# Fitting a nanobody to a Bacteroidota luciferase domain-containing protein

How can a binder cover greasy side chains without leaving their charged neighbours short of partners? That is the problem posed by this site on a luciferase domain-containing protein from Bacteroidota, where leucines, valines and aromatic rings lie among polar and charged residues. Nothing here is measured in a laboratory: all structures and binding effects are computed.

Target: MFLFIIKYFGFLKHVPGLPHVFDGLLRLYTLLFNFRLLEAIDEIEAELVTWENVTTSLHKYGGLQFNYNGKELGHIHSNGLLDMPLSRIVKQRLMLQDKRVKDHHSFVNSGWISVYMNSPKDSVLAITLFKTSYQQLRDRDLCLTQKETPC

Starting nanobody: QVQLVESGGGVVQPGRSLRLSCAASGSILLFDETGWYRQAPGKQRELVASIALMGVLINYADSVKGRFTISRDNSKNTMYLQMNSLKPEDTAVYYCYAKKESYSKEDPGKTYDYWGQGTQVTVSS

Folding the sequences together gives this model.
Amino acid sequence: MFLFIIKYFGFLKHVPGLPHVFDGLLRLYTLLFNFRLLEAIDEIEAELVTWENVTTSLHKYGGLQFNYNGKELGHIHSNGLLDMPLSRIVKQRLMLQDKRVKDHHSFVNSGWISVYMNSPKDSVLAITLFKTSYQQLRDRDLCLTQKETPC
Amino acid sequence: QVQLVESGGGVVQPGRSLRLSCAASGSILLFDETGWYRQAPGKQRELVASIALMGVLINYADSVKGRFTISRDNSKNTMYLQMNSLKPEDTAVYYCYAKKESYSKEDPGKTYDYWGQGTQVTVSS
């Protein structure tokens, strides 16, 4: 359903408010048919908000977004789709390490990854991926503030 | 609660190979860094190889570069050290290790280190 809607109706994401309504419908669907996945998403949020410099926001195209010092760590749609921006090198290596890490459904030639969470057991992988994204952004900030070497 | 158990050590002739394994009792994905240290008789424990950032960052001691290869299998929660072209100076007790870092606002940067019991590698001439 999600991929079908993106494929044929993706232009509607630019209508203000519509992505949030769609994500609300995804949340209702998940509540009815896989509520343990919503519990897993809540668990991920509860963990990440304890992290230094991490905040949450509403993602532009629906779902829960996590930020490190104003920069996106990643976001989770209410159907359990995790999208995360990483460097291309990190993405390539992660995809070799774990089959659940996929190319992003729209931005295949980029550092973006997707993980299609289906159950609470996927929260361990999700949190670990958020740690990787966090470390990349933190290391980049340290490099920029110290100005000792090229980032 | 996390336990690390090494295996694969032994006595080998120079120029031969050994593969060390380290099994974790929990998910190795939860560690920020995992790797191998070694301690030769009368010397300080030294880093041999490490994996960080889910395998993105891999470091080797200069003395083992090109001869040793670190790897891991996340589905088996097992880490490996392939040791090729072994030399007598590689004789040591090899320790598996793992490190967690706290990202919590309350304890930023606090680390928790976990060590195996060690496995003896002897390279006899």

Numbering runs sequentially along each chain, not by an antibody scheme. Every swap is made in the nanobody's binding loops, CDR1 to CDR3. The starting design, our first running best, has no reliably predicted position on the target.

## Step 1: L30I

Problem: Does L30I, in CDR1, make this binder stickier to the target?

Solution: No, it is predicted to be about equally sticky. The swap only moves a branch in a greasy side chain. Neither version docks convincingly, so there are no contacts to compare, and L30 stays.

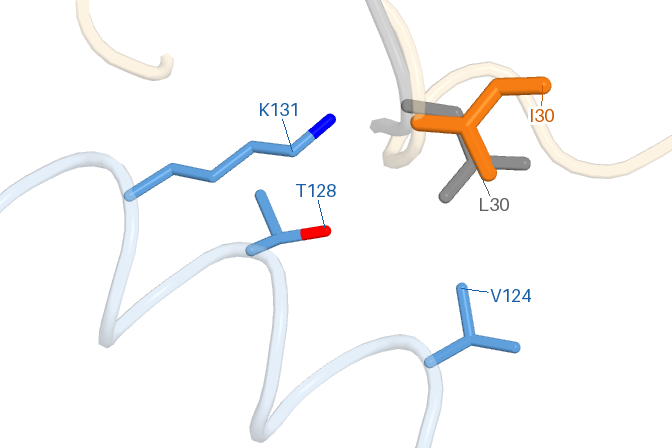
L30I near target V124, T128 and K131, with the old side chain gray, the new one orange and target residues blue. Dashes in these pictures mark polar contacts in a single prediction; some don't hold up in repeat predictions, and the text doesn't count them.

## Step 2: Y103I

Problem: Could Y103I, in CDR3, weaken the interaction with the target?

Solution: Unlikely; it is predicted to strengthen it greatly. A definite pose appears, with I103 resting against target W51, K131 and Y134 and forming a backbone-to-backbone hydrogen bond with target E52. A compact, greasy side chain probably fits among those rings and the lysine's carbon stem better than bulky tyrosine. This becomes the running best.

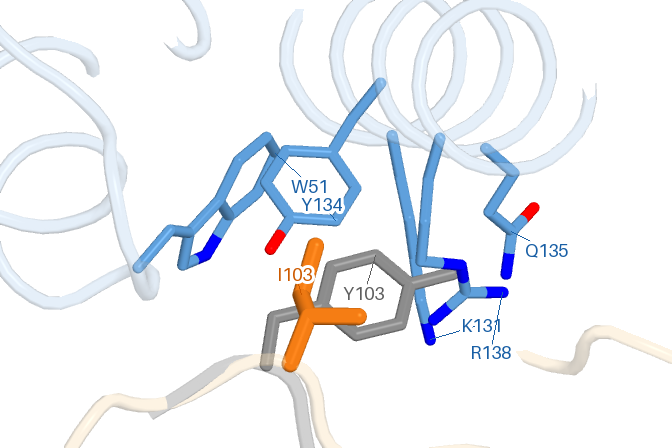
Y103I with target W51, K131, Y134, Q135 and R138.

## Step 3: S27Y/D32E

Problem: Would the S27Y/D32E variant, altered in CDR1, bind less well than the running best?

Solution: Yes, far less well in the prediction, and it no longer docks reliably. Binder S27 only grazes target V124, but D32 forms a salt bridge with target K131 and a hydrogen bond with Q135. Glutamate keeps the charge yet may overreach, or the new tyrosine may crowd the interface. Both swaps are dropped.

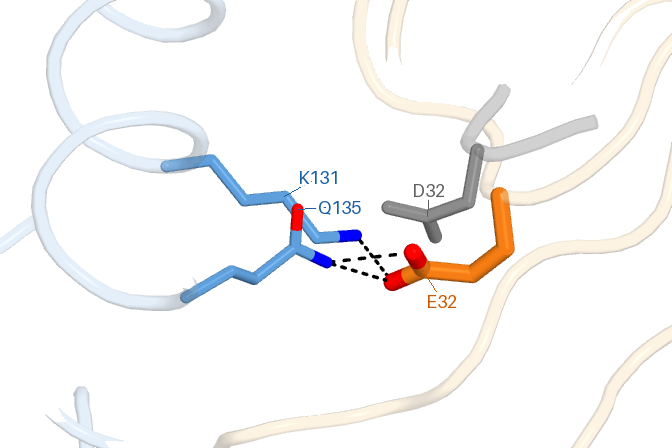
D32E with target K131 and Q135.

## Step 4: S104G

Problem: Does S104G, in CDR3, undermine what the running best does well?

Solution: Yes, predicted binding falls sharply. Serine only brushes target T50, W51 and E52, and glycine brushes the first two. However, neighbouring binder K105 loses its hydrogen bond to the target's V49 backbone and its packing against W51. Glycine's flexibility may loosen the loop, so S104 stays.

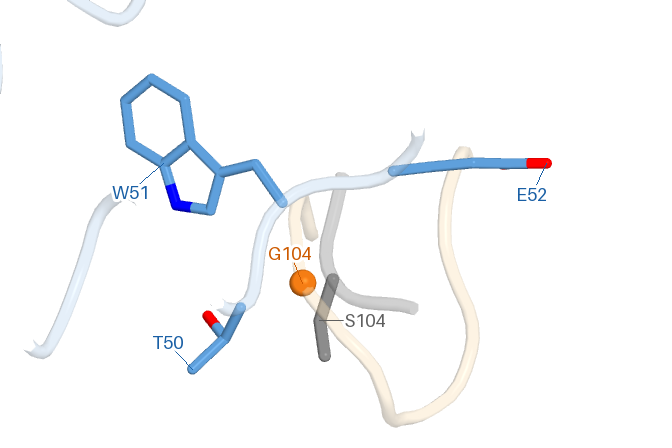
S104G with target T50, W51 and E52.

## Step 5: M54V

Problem: Is this binder improved by M54V, in CDR2?

Solution: It appears not; predicted binding hardly changes. Methionine lies against target L94, T128 and L129, while the shorter valine reaches only L94. Partial greasy coverage seems sufficient, but M54 is retained.

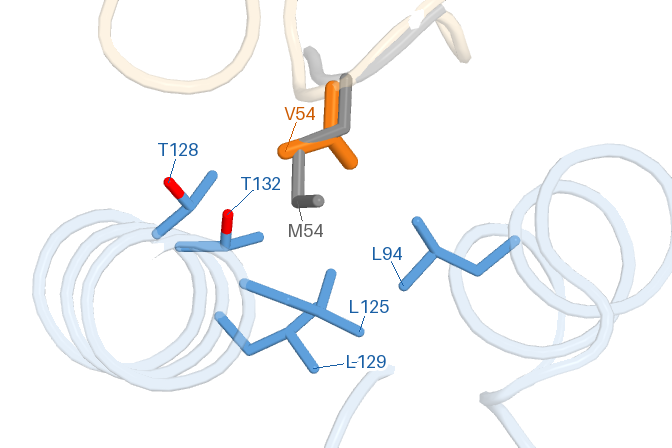
M54V with target L94, L125, T128, L129 and T132.

## Step 6: L30F/D32N/G55E

Problem: Does L30F/D32N/G55E, spanning CDR1 and CDR2, lose or gain affinity relative to the running best?

Solution: It loses much predicted affinity, along with any dependable pose. In the running best, L30 meets target V124, D32 pairs with target K131, and the G55 backbone hydrogen-bonds to target Q97. Neutral asparagine cannot form the salt bridge, but the added ring or new acid could also be responsible. None is kept.

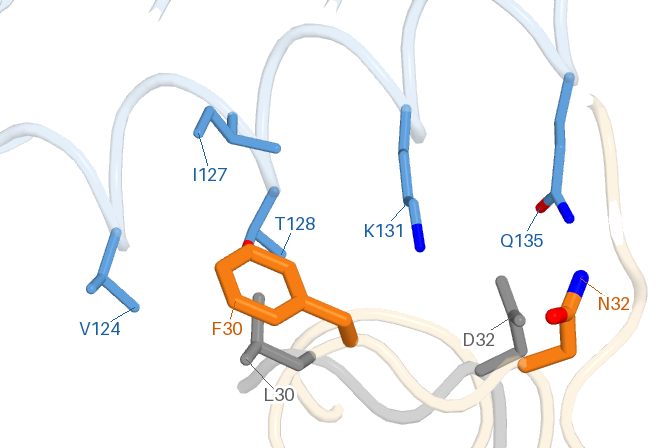
L30F and D32N with target V124, I127, T128, K131 and Q135.

## Step 7: L29D/P108K

Problem: Does L29D/P108K, in CDR1 and CDR3, make this binder stickier?

Solution: No, it is predicted to be far less sticky, with no settled pose. Binder L29 covers target V124 and hydrogen-bonds through its backbone to T128, while P108 leans on target E52. Both swaps put charges at packing positions, where shedding water is probably costly. Both are discarded.

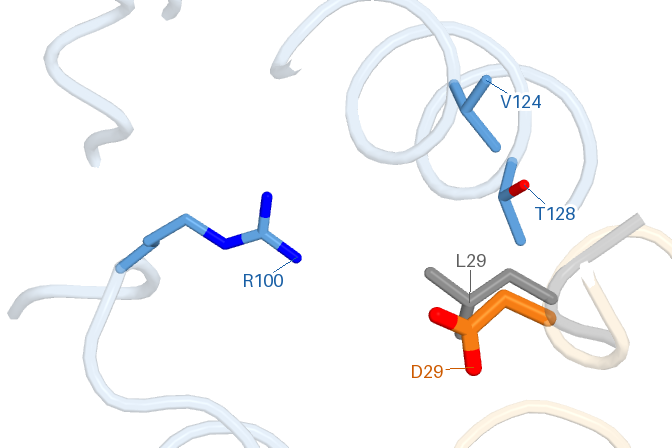
L29D, overlaid on the earlier design's pose, with target R100, V124 and T128.

## Step 8: M54T

Problem: Could M54T, in CDR2, weaken the interaction?

Solution: Yes, the model expects severe weakening and finds no trustworthy pose. Threonine is shaped much like the tolerated valine, with a hydroxyl replacing one methyl. That points to polarity rather than size as the trouble beside target L94 and L129. M54 stays.

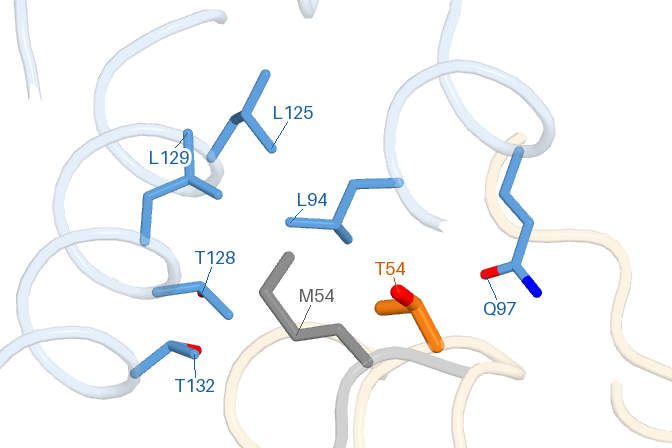
M54T, overlaid on the earlier design's pose, with target L94, Q97, L125, T128, L129 and T132.

## Step 9: L29H/K105F/P108H

Problem: Would L29H/K105F/P108H, in CDR1 and CDR3, bind less well than the running best?

Solution: Yes, predicted binding is much poorer, and docking becomes uncertain. Binder K105 hydrogen-bonds to the backbones of target V49 and T50 and lies along T50 and W51; phenylalanine lacks its polar tip. The histidines also replace nonpolar contacts with target V124 and E52. Blame cannot be divided, and all three are dropped.

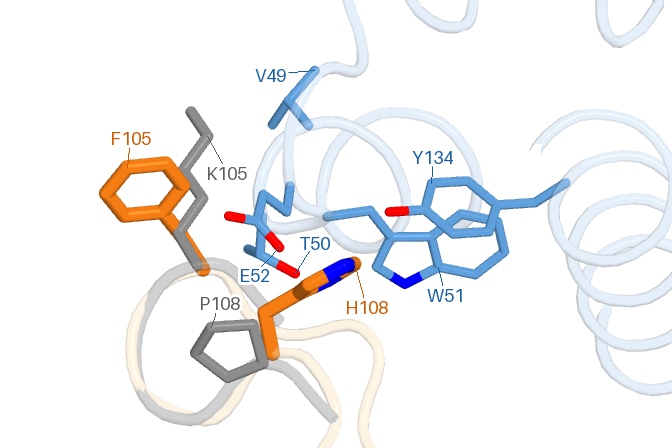
K105F and P108H, overlaid on the earlier design's pose, with target V49, T50, W51, E52 and Y134.

## Step 10: G55Y

Problem: Does G55Y, in CDR2, undermine what the running best does well?

Solution: No, it keeps pace in the prediction. The glycine backbone's hydrogen bond to target Q97 disappears, and tyrosine just skims target R93. That bond seems dispensable and the position roomy, but G55 remains.

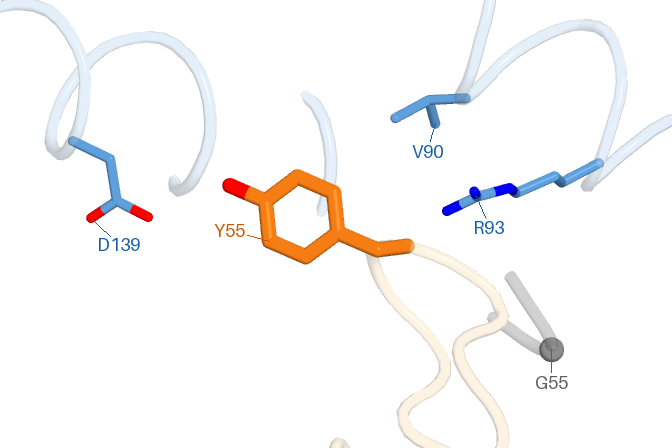
G55Y, with the old binder overlaid on the new pose, near target V90, R93 and D139.

## Step 11: L53I/I103V

Problem: Is this binder improved by L53I/I103V, in CDR2 and CDR3?

Solution: It appears so; predicted binding is stronger. Binder position 53 trades a light touch on target T132 for one on V90. The smaller V103 keeps isoleucine's packing against target W51, K131 and Y134 and its backbone bond to E52. These contacts do not explain the gain or reveal which swap earns it. Both enter the running best.

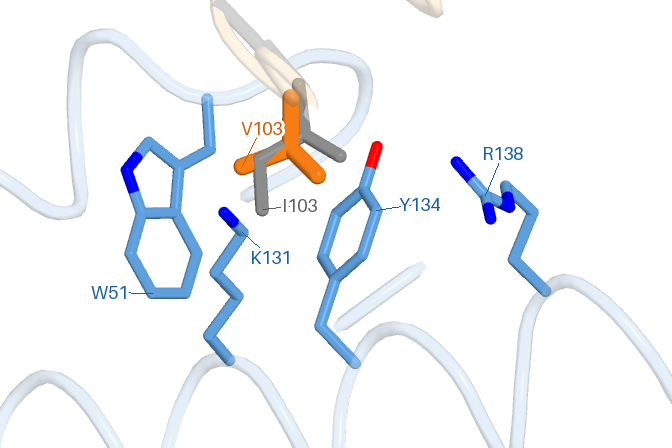
I103V with target W51, K131, Y134 and R138.

## Step 12: M54L/S104G

Problem: Does M54L/S104G, in CDR2 and CDR3, lose or gain affinity relative to the running best?

Solution: It loses predicted affinity. Leucine preserves methionine's contacts with target L94, T128 and L129, and glycine, like serine, grazes target T50 to E52. Elsewhere, binder V56 loses its packing against target V90. Step 4 makes glycine the likelier culprit, though this pair cannot prove it. Neither is kept.

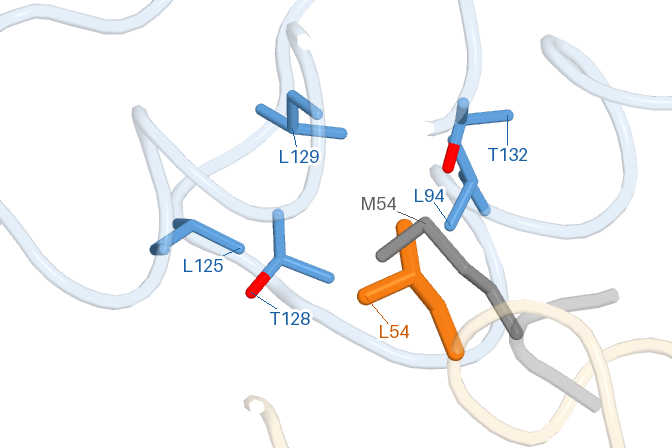
M54L with target L94, L125, T128, L129 and T132.

## Step 13: M54L/L57Y/P108F

Problem: Does M54L/L57Y/P108F, in CDR2 and CDR3, make this binder stickier?

Solution: Yes, it is predicted to be stickier. L54 again matches methionine's contacts. Y57 brushes target V90 and R93, where leucine had no lasting contact. F108 keeps proline's contact with target E52 and adds Y134, while binder S104 gains a hydrogen bond to the target's T50 backbone. Aromatic packing plausibly helps, but no swap is isolated. All three join the running best.

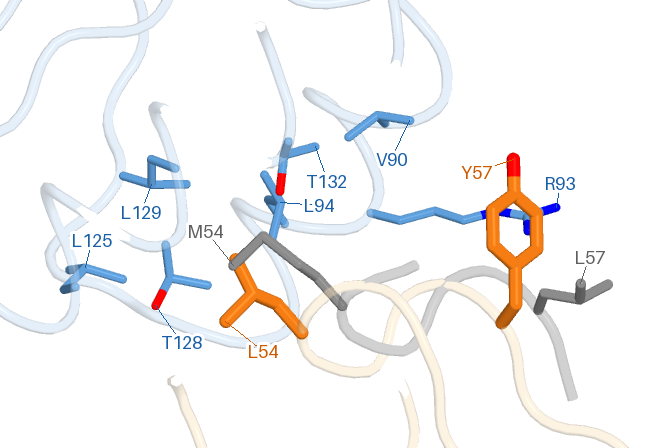
M54L and L57Y with target V90, R93, L94, L125, T128, L129 and T132.

## Step 14: L29N

Problem: Could L29N, in CDR1, weaken the interaction?

Solution: Yes, it is predicted to weaken it greatly. The backbone hydrogen bond to target T128 survives, but leucine's packing against target V124 and L125 is gone. The greasy side chain therefore seems to be what matters, consistent with steps 7 and 9. L29 stays.

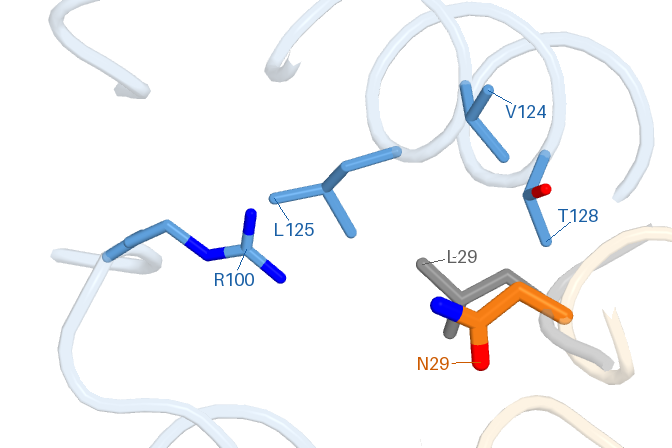
L29N with target R100, V124, L125 and T128.

## Step 15: D32T/S104A

Problem: Would D32T/S104A, in CDR1 and CDR3, bind less well than the running best?

Solution: Yes, far less well by the model's estimate. Threonine only grazes target K131 and Q135, giving up aspartate's salt bridge and hydrogen bond. Alanine lacks the hydroxyl that bonds to the target's T50 backbone. Binder E101 also loses its hydrogen bond to target Q135. Either swap could drive the decline, and both are dropped.

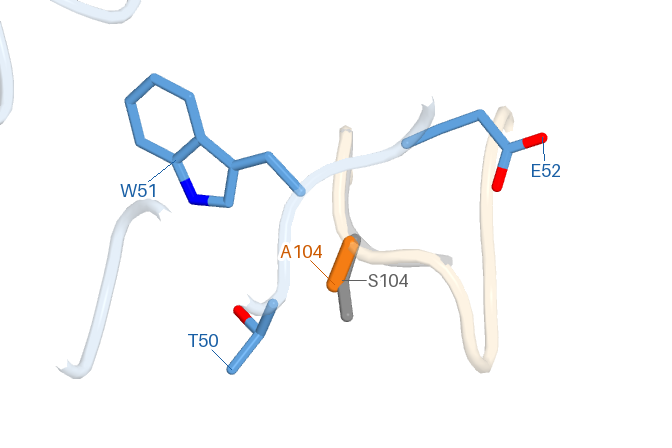
S104A with target T50, W51 and E52.

## Step 16: D32E/E101S/F108D

Problem: Does D32E/E101S/F108D, in CDR1 and CDR3, undermine what the running best does well?

Solution: Yes, heavily in the prediction, leaving no reliable pose. Binder E101 forms a salt bridge with target R138 and hydrogen-bonds to Q135 and, through its backbone, to K131. Serine cannot replace that charge. D108 would trade ring packing for an acid beside target E52, and E32 may again overreach. These causes cannot be separated, and none of the swaps is kept.

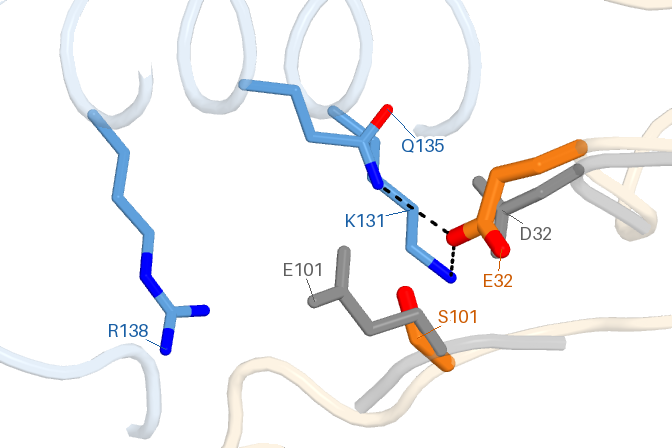
E101S and D32E with target K131, Q135 and R138.

## What this target wants

The overall best is the step 13 design, carrying L53I/M54L/L57Y/Y103V/P108F. It has a confidently modelled interface and is predicted to bind far better than the start.

Final nanobody: QVQLVESGGGVVQPGRSLRLSCAASGSILLFDETGWYRQAPGKQRELVASIAILGVYINYADSVKGRFTISRDNSKNTMYLQMNSLKPEDTAVYYCYAKKESVSKEDFGKTYDYWGQGTQVTVSS

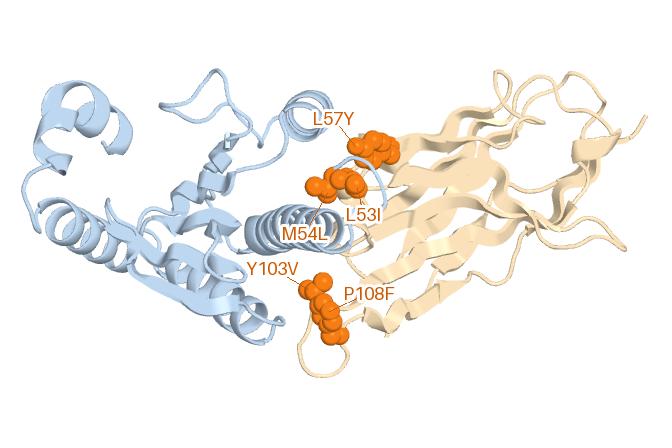
The final complex, with the target pale blue, the binder pale orange and side chains that differ from the start as orange spheres.

The predictions favor a compact, greasy residue at binder position 103, valine or isoleucine, against target W51, K131 and Y134. They also favor nonpolar cover on the target's helices: L29 and L30 over V124, with L29 reaching L125, and leucine, methionine or valine at 54 beside target L94. Binder V56 adds contacts with target R93 and L94, and F108 with target E52 and Y134.

Around this packing, the favored design pairs binder D32 and E101 with target K131 and R138, respectively, and both acids bond to target Q135. Binder S104 and K105 hold the target's backbone at V49 and T50.

The clearest things to avoid, according to the predictions, are polar side chains at binder positions 29 and 54, tyrosine at 103 and glycine at 104. Keeping D32, E101 and K105 also looks prudent, although each is only ever changed alongside other swaps.